The target is the regulatory protein RecX from Selenomonas: MENRLLQDIAEYVEEHYWYSDRQNKIREQFKDVRFSVSVINKESWSERLKNKFDFIFAHMEDTFTQRLWKVIKQKGLSDVEVYKRANLDRRLFSKMRKEKSYKPSKNTALAIVIALELDKAAADDLLSRAGFALSGGNKDDVIIRYFIEHKQYDINIINEVLDYYGFPILGERKS

The starting design is a 79-residue helical minibinder: SHEKMLDATEKRAKKIIEKNKDNLGKMMDKLYVLVVKQMGKLAQIAKKEGTKKAKKEVREAKKELIARVIKLVDEFLAQ

Modelled complex:
Amino acid sequence: MENRLLQDIAEYVEEHYWYSDRQNKIREQFKDVRFSVSVINKESWSERLKNKFDFIFAHMEDTFTQRLWKVIKQKGLSDVEVYKRANLDRRLFSKMRKEKSYKPSKNTALAIVIALELDKAAADDLLSRAGFALSGGNKDDVIIRYFIEHKQYDINIINEVLDYYGFPILGERKS
Amino acid sequence: SHEKMLDATEKRAKKIIEKNKDNLGKMMDKLYVLVVKQMGKLAQIAKKEGTKKAKKEVREAKKELIARVIKLVDEFLAQ
Repeated sequence: MENRLLQDIAEYVEEHYWYSDRQNKIREQFKDVRFSVSVINKESWSERLKNKFDFIFAHMEDTFTQRLWKVIKQKGLSDVEVYKRANLDRRLFSKMRKEKSYKPSKNTALAIVIALELDKAAADDLLSRAGFALSGGNKDDVIIRYFIEHKQYDINIINEVLDYYGFPILGERKS
Repeated sequence: SHEKMLDATEKRAKKIIEKNKDNLGKMMDKLYVLVVKQMGKLAQIAKKEGTKKAKKEVREAKKELIARVIKLVDEFLAQ
């Protein structure tokens, strides 16, 4: 595992994890903010949140599995390629093909996101269909967000980093 | 029937806003996570019941959920 990668991830965690030392120092600097309502662009913030929800709402007709099959087809992948990349058992994919309303665990959903090489928007869309989201309050979610944003989709490298930080790895694993 | 879930979600959203009013990015992220989770629960109900009436009710509940959370954010930002 490359020392540069671990350094880049550590810096990313300091900037994006809500409870990092850096984020704690930022909160200390601004805890006595006396502010200016005129400085806040409230329409921008509410509009951003509404746009995220409108995107999810517009795509609600497909379940996680229904959207998954469309993405696999669109990317020209096979089920074999996807579950192998995700370190998942083929029987899980057989089950998902039979059960349209199957809801994966978050671990499984994330492994699939990585296997499909989804960008942040497409990852958020697919995860949302199972009721999941990546959060700045979870250090493992921040680590996974790093890999998605930097388009680095080798699940074995991601799992080495997750293990280094003491988190469960993605996929069904064994060795 | 869905009103209990909508009320509970609104209560949670109010707490998120109150506890995070000093960090809009964190507040919005937590509200997003909350709504995504509840939308997933509603989607499962629609699939299990399967009737056209149940699907319509779930669709309306999803719209109402979004509307309530956006209203709370707008009210907070107007302060």

The site centers on a RecX helix carrying Trp45, Leu49, Phe53 and Phe57, along with Trp18 in a loop and the stretch from Ser128 to Gly136. The binder meets it with its second and third helices. All structures and binding effects here are computed, and none is measured. Every change is made in the binder, and each mutant is built on and compared with the running best.

The first mutant combines Val35→Arg, Val73→Met and Gln79→Phe, and predicted binding is reduced. No reliable pose emerges. Val35 originally rests on the target's Phe53, while the other two positions contribute little contact. A long, charged arginine may suit that hydrophobic spot poorly.

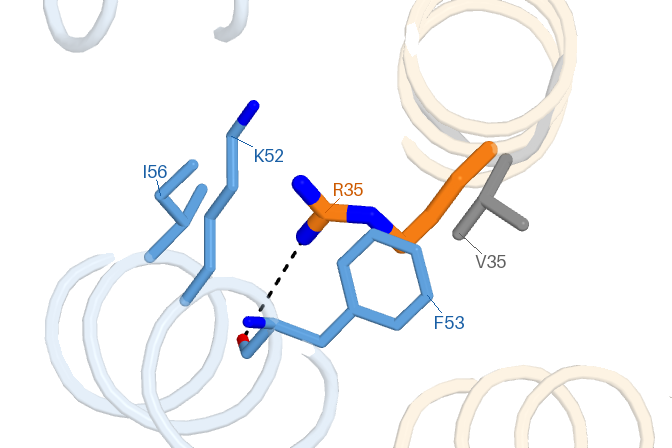
Val35→Arg near the target's Lys52, Phe53 and Ile56, with the old side chain gray, the new one orange and target residues blue. Here and below, any dashes link polar atoms that lie close in one sampled model; the text goes by what most predictions agree on, which may be fewer bonds.

With Lys26→Ile, Val36→Tyr and Lys47→Ser, predicted binding is essentially unchanged. The pose shifts. Ile26 keeps the target's Trp18 and adds its Gln23, Tyr36 trades the target's Gly131 and Phe132 for Ile56 and Asp124, and the short Ser47 only grazes its neighbors. Gains and losses may cancel, and the starting design stays.

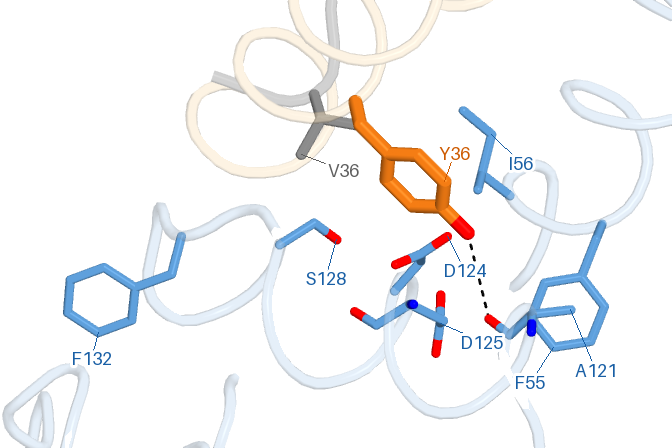
Val36→Tyr among the target's Ile56, Asp124, Ser128 and Phe132.

Next come Leu24→Tyr, Lys26→Arg and Leu77→Tyr, and the modelled interaction gets stronger. Tyr24 lies against the target's Trp45, as leucine did, perhaps benefiting from a broad aromatic face. Arg26 stays on the target's Trp18 but approaches its like-charged Arg27, and Tyr77 merely brushes the target's Glu43. These contacts don't clearly explain the gain. All three changes enter the running best.

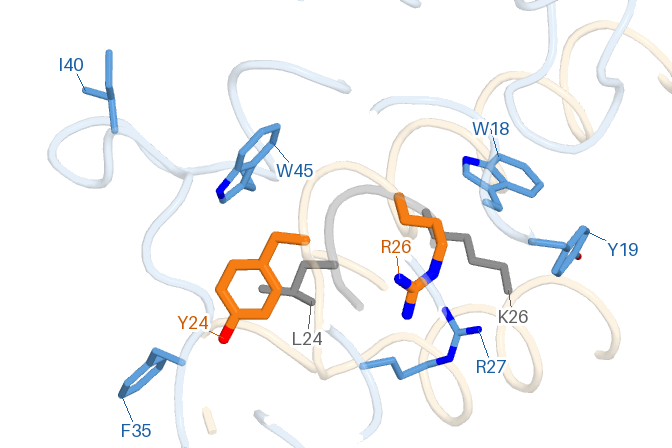
Leu24→Tyr and Lys26→Arg, with the target's Trp18, Arg27 and Trp45.

Predicted affinity falls sharply with Asp22→Glu, Arg26→His and Leu31→Arg, and the binder finds no dependable placement. Asp22 has little contact to lose, but Arg26 covers the target's Trp18 and Leu31 sits on its Leu49. Putting a charge into that leucine pairing is one plausible cause.

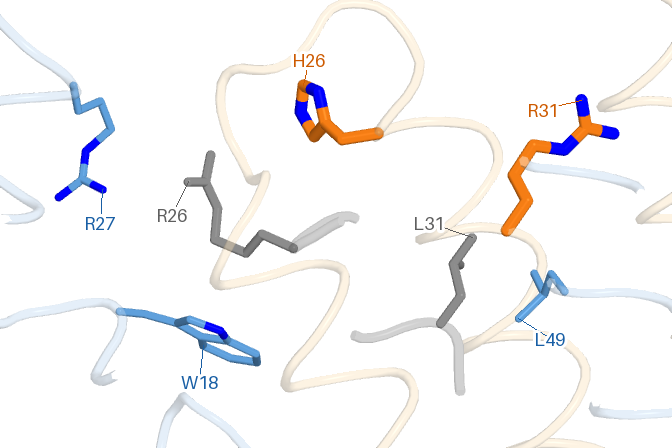
Leu31→Arg and Arg26→His laid onto the earlier design's pose, near the target's Trp18, Arg27 and Leu49.

Asp29→Trp, Lys47→Asn and Asp74→His bring a large predicted loss, again with an uncertain pose. In the running best, Asp29 touches the target's Trp18, Lys47 hydrogen-bonds to the backbone of its Ser101, and Asp74 bonds to its Ser46. Tryptophan may be too bulky here, and both hydrogen bonds are put at risk.

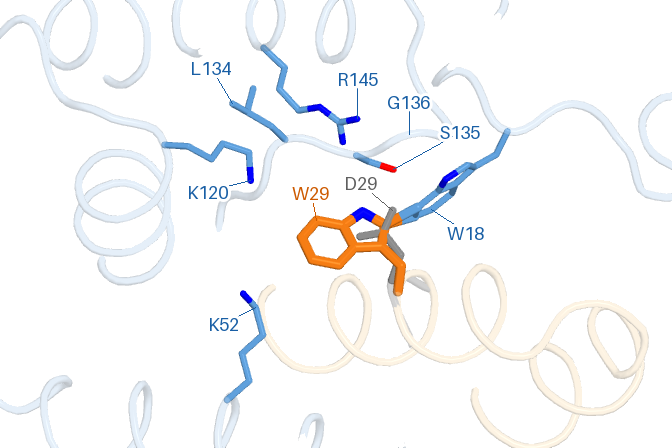
Asp29→Trp with the target's Trp18, Lys52, Gly136 and Arg145.

Pairing Arg26→Ala with Gly40→Arg makes the modelled interaction much weaker and leaves no trustworthy pose. Alanine offers little surface to the target's Trp18. Gly40 just skims the target's Gly131, where there may be no room for arginine. Either change could be responsible.

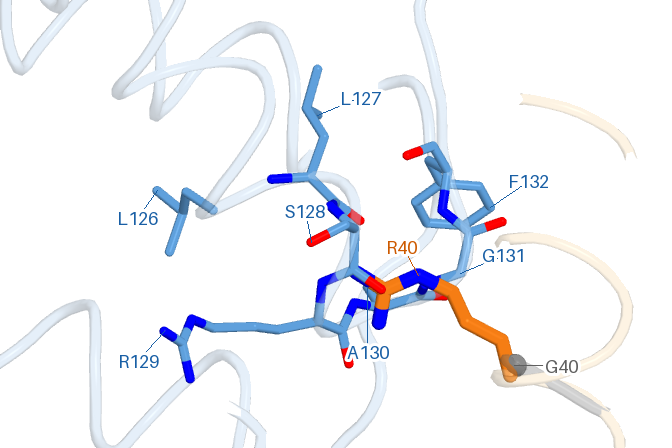
Gly40→Arg laid onto the earlier design's pose, beside the target's Ser128, Arg129 and Gly131.

The next mutant carries Arg26→Lys and Lys47→Ile, and predicted affinity rises. The restored lysine lies on the target's Trp18 without the close approach to its Arg27. Ile47 gives up a hydrogen bond but nestles against the target's Thr63 and Ser101. Less repulsion and snugger packing could both help, and this pair is carried forward.

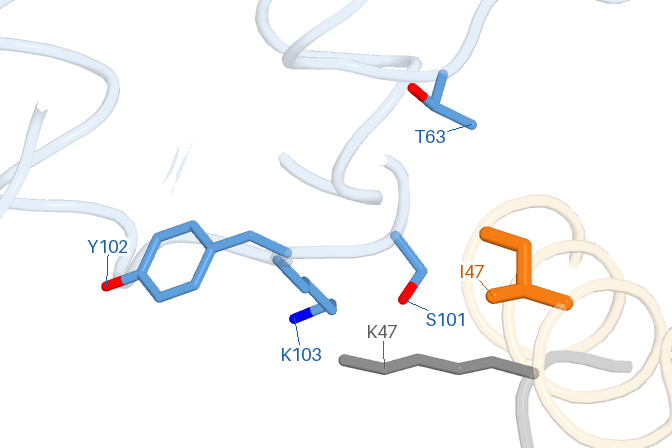
Lys47→Ile beside the target's Thr63, Ser101 and Lys103.

With Val33→Tyr, Val36→Thr and Lys62→Met, predicted binding is greatly reduced, and the pose cannot be trusted. Of the original residues, only Val36 makes firm contact, against the target's Ser128, Gly131 and Phe132. Threonine has a similar shape but brings a hydroxyl that may be costly to bury.

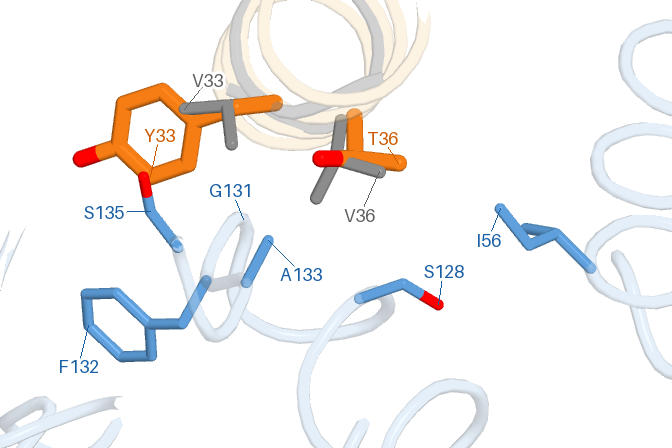
Val36→Thr and Val33→Tyr laid onto the earlier design's pose, near the target's Ser128, Phe132, Ala133 and Ser135.

Val33→Tyr returns alongside Met39→Asn and Lys55→Glu, and predicted binding is improved. Where valine hardly reached, Tyr33 spreads across the target's Trp18, Ala133, Leu134 and Ser135. Asn39 touches the target's Ile56, whereas methionine met its Phe57, and position 55 still has no stable contact.

The pose also shifts, letting the binder's loop residues Asp22 and Asn23 hydrogen-bond to the backbone of the target's Glu28 and Gln23, respectively. The tyrosine's reach is an appealing explanation, but its opposite outcomes in two mutants show that the accompanying changes matter. This becomes the running best.

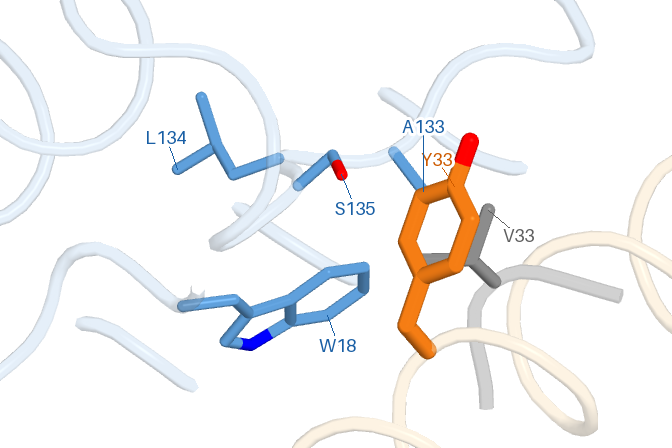
Val33→Tyr with the target's Trp18, Ala133, Leu134 and Ser135.

Lys21→Tyr and Lys30→Gln give a steep predicted loss. Position 21 makes no lasting contact either way, while Gln30 loses lysine's hold on the target's Trp18. The binder moves, and both backbone bonds from its loop disappear. Lysine's long carbon chain may help brace the pose against the tryptophan ring.

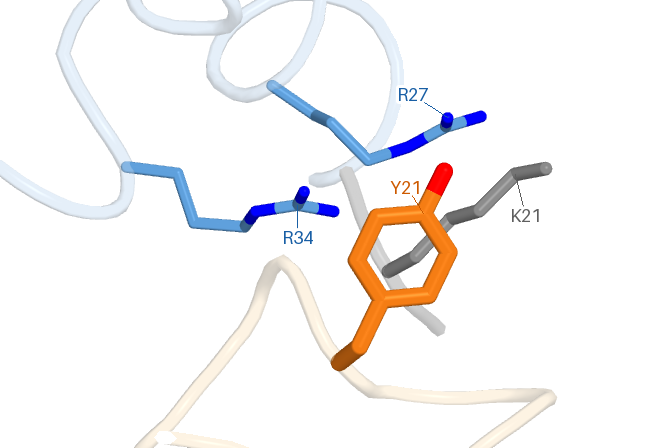
Lys21→Tyr near the target's Arg27 and Arg34.

The modelled interaction also gets far weaker with Lys30→Leu and Ile66→Arg. Leu30 still touches the target's Trp18, so contact there is not sufficient. Arg66 keeps the target's Phe53 and Phe57 and forms a salt bridge with its Asp54, but lets go of its Ile56. The pose shifts and the loop bonds break, which the new charge pairing apparently cannot offset.

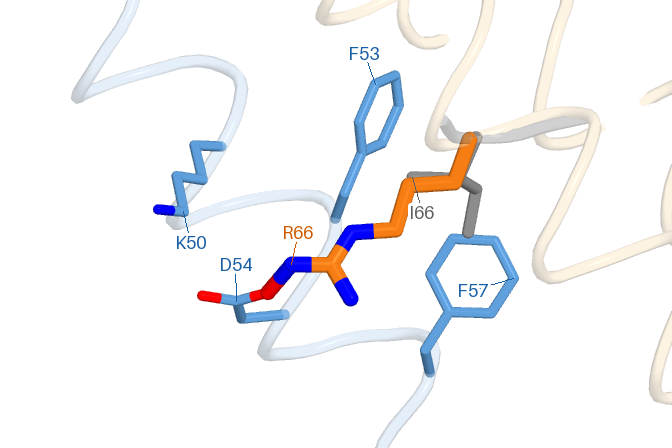
Ile66→Arg, with the old binder laid onto the new pose, near the target's Phe53, Asp54 and Phe57.

For Lys30→Gly, Tyr32→Gln and Ile66→Leu, predicted affinity falls a long way, with no convincing pose. Tyr32 normally packs against the target's Lys52, Phe53 and Phe55 while hydrogen-bonding to its Asp124, a double role glutamine is unlikely to fill. Glycine removes a side chain from the target's Trp18 and may loosen the binder's helix. The subtler leucine swap can't be judged separately.

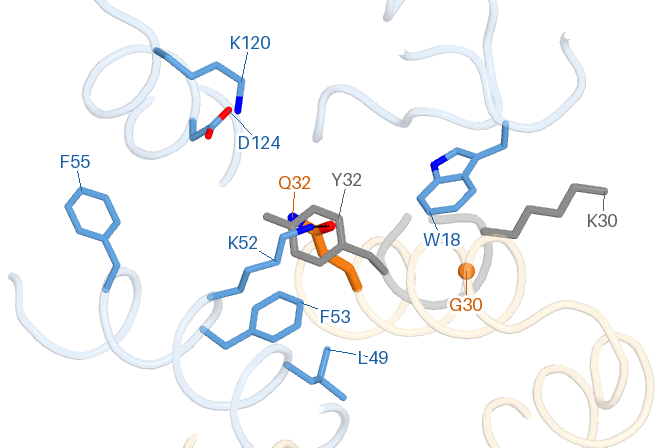
Tyr32→Gln and Lys30→Gly, with the target's Trp18, Lys52, Phe53, Phe55 and Asp124.

Predicted binding is reduced by Asp22→His, Lys63→Glu and Ile66→Tyr. His22 rests on the target's Arg27 but lacks the backbone bond to its Glu28, and Glu63 stays on the target's Phe57. Tyr66 keeps the target's Phe53 and bonds to its Lys50 backbone, leaving its Ile56 and Phe57 behind. A compact isoleucine may fill that hydrophobic patch better.

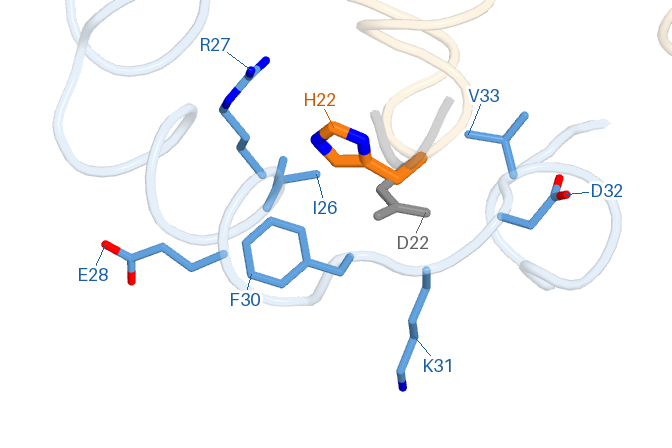
Asp22→His beside the target's Ile26, Arg27 and Glu28.

Tyr24→Leu, Met28→Phe and Tyr33→Ala make the modelled interaction much weaker. Leu24 keeps the target's Trp45 but loses the contacts with its Glu28 and Phe30 that tyrosine makes in the current pose. Ala33 scarcely reaches the target's Ala133. Phe28 adds the target's Arg48 and Lys52, yet the binder shifts and its loop bonds are lost. This is consistent with the tyrosines steadying the pose, though neither is tested alone.

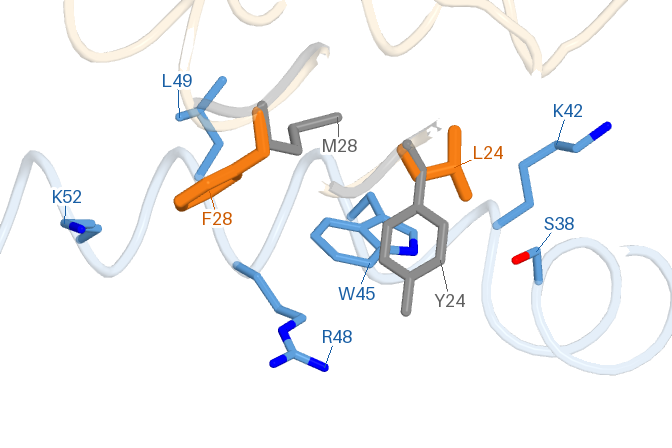
Tyr24→Leu and Met28→Phe, with the old binder laid onto the new pose, near the target's Trp45, Arg48, Leu49 and Lys52.

Lys21→Arg with Lys63→Gln produces a large predicted loss. Arg21 only brushes the target's Val37, and Gln63 remains on its Phe57, so the local contacts explain little. Once more the pose moves and the binder's loop loses its hydrogen bonds.

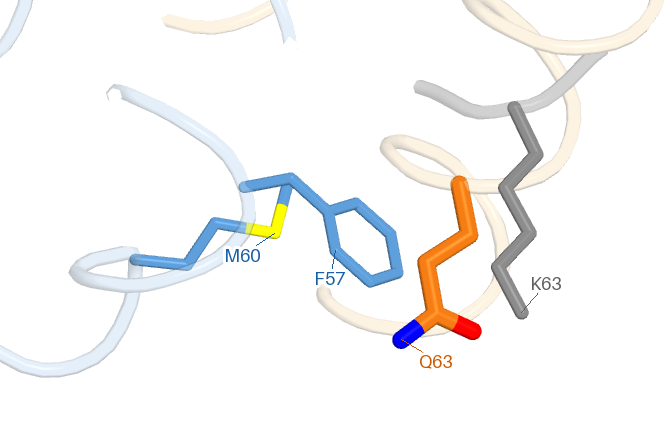
Lys63→Gln beside the target's Phe57 and Met60.

The best design overall carries Leu24→Tyr, Val33→Tyr, Met39→Asn, Lys47→Ile, Lys55→Glu and Leu77→Tyr. Its predicted binding is greatly improved over the start, and its interface is modelled with confidence.

Its sequence is: SHEKMLDATEKRAKKIIEKNKDNYGKMMDKLYYLVVKQNGKLAQIAIKEGTKKAEKEVREAKKELIARVIKLVDEFYAQ

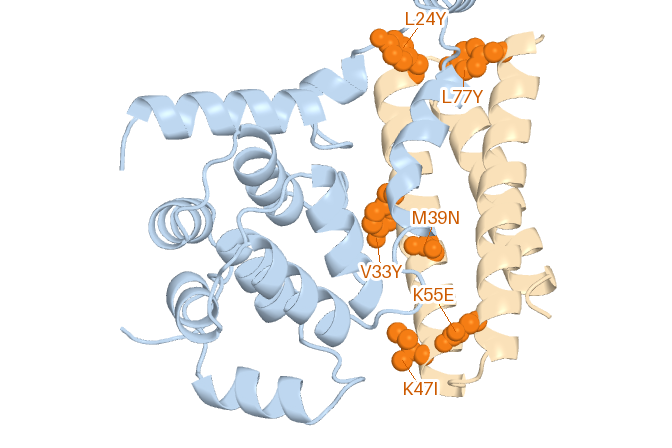
The whole final complex, with the target pale blue, the binder pale orange and side chains that differ from the start as orange spheres.

For this target, the predictions favor a hydrophobic center, with the binder's Met28, Leu31, Val35, Ile66 and Ile70 covering the RecX helix from Trp45 to Phe57. Around it they favor tyrosines: at binder position 24 for the target's Phe30 and Trp45, at 32 for its Phe53 and Asp124, and at 33 for its Trp18 and Ala133 to Ser135. Lysines at binder positions 26 and 30 suit the target's Trp18, and isoleucine at 47 suits its Thr63 and Ser101.

Polar contacts complete the favored pose. The binder's Asp29 pairs with the target's Arg145, its Asp74 bonds to the target's Ser46, and its Asp22 and Asn23 hold the target's Glu28 and Gln23.

Since changes always come in groups, the cautions are tentative. The predictions discourage arginine at binder positions 31, 35, 40 and 66, smaller side chains at 32 and 33, and replacing the lysines at 21, 30 and 63. They also argue against any new contact that comes at the cost of the loop's hydrogen bonds.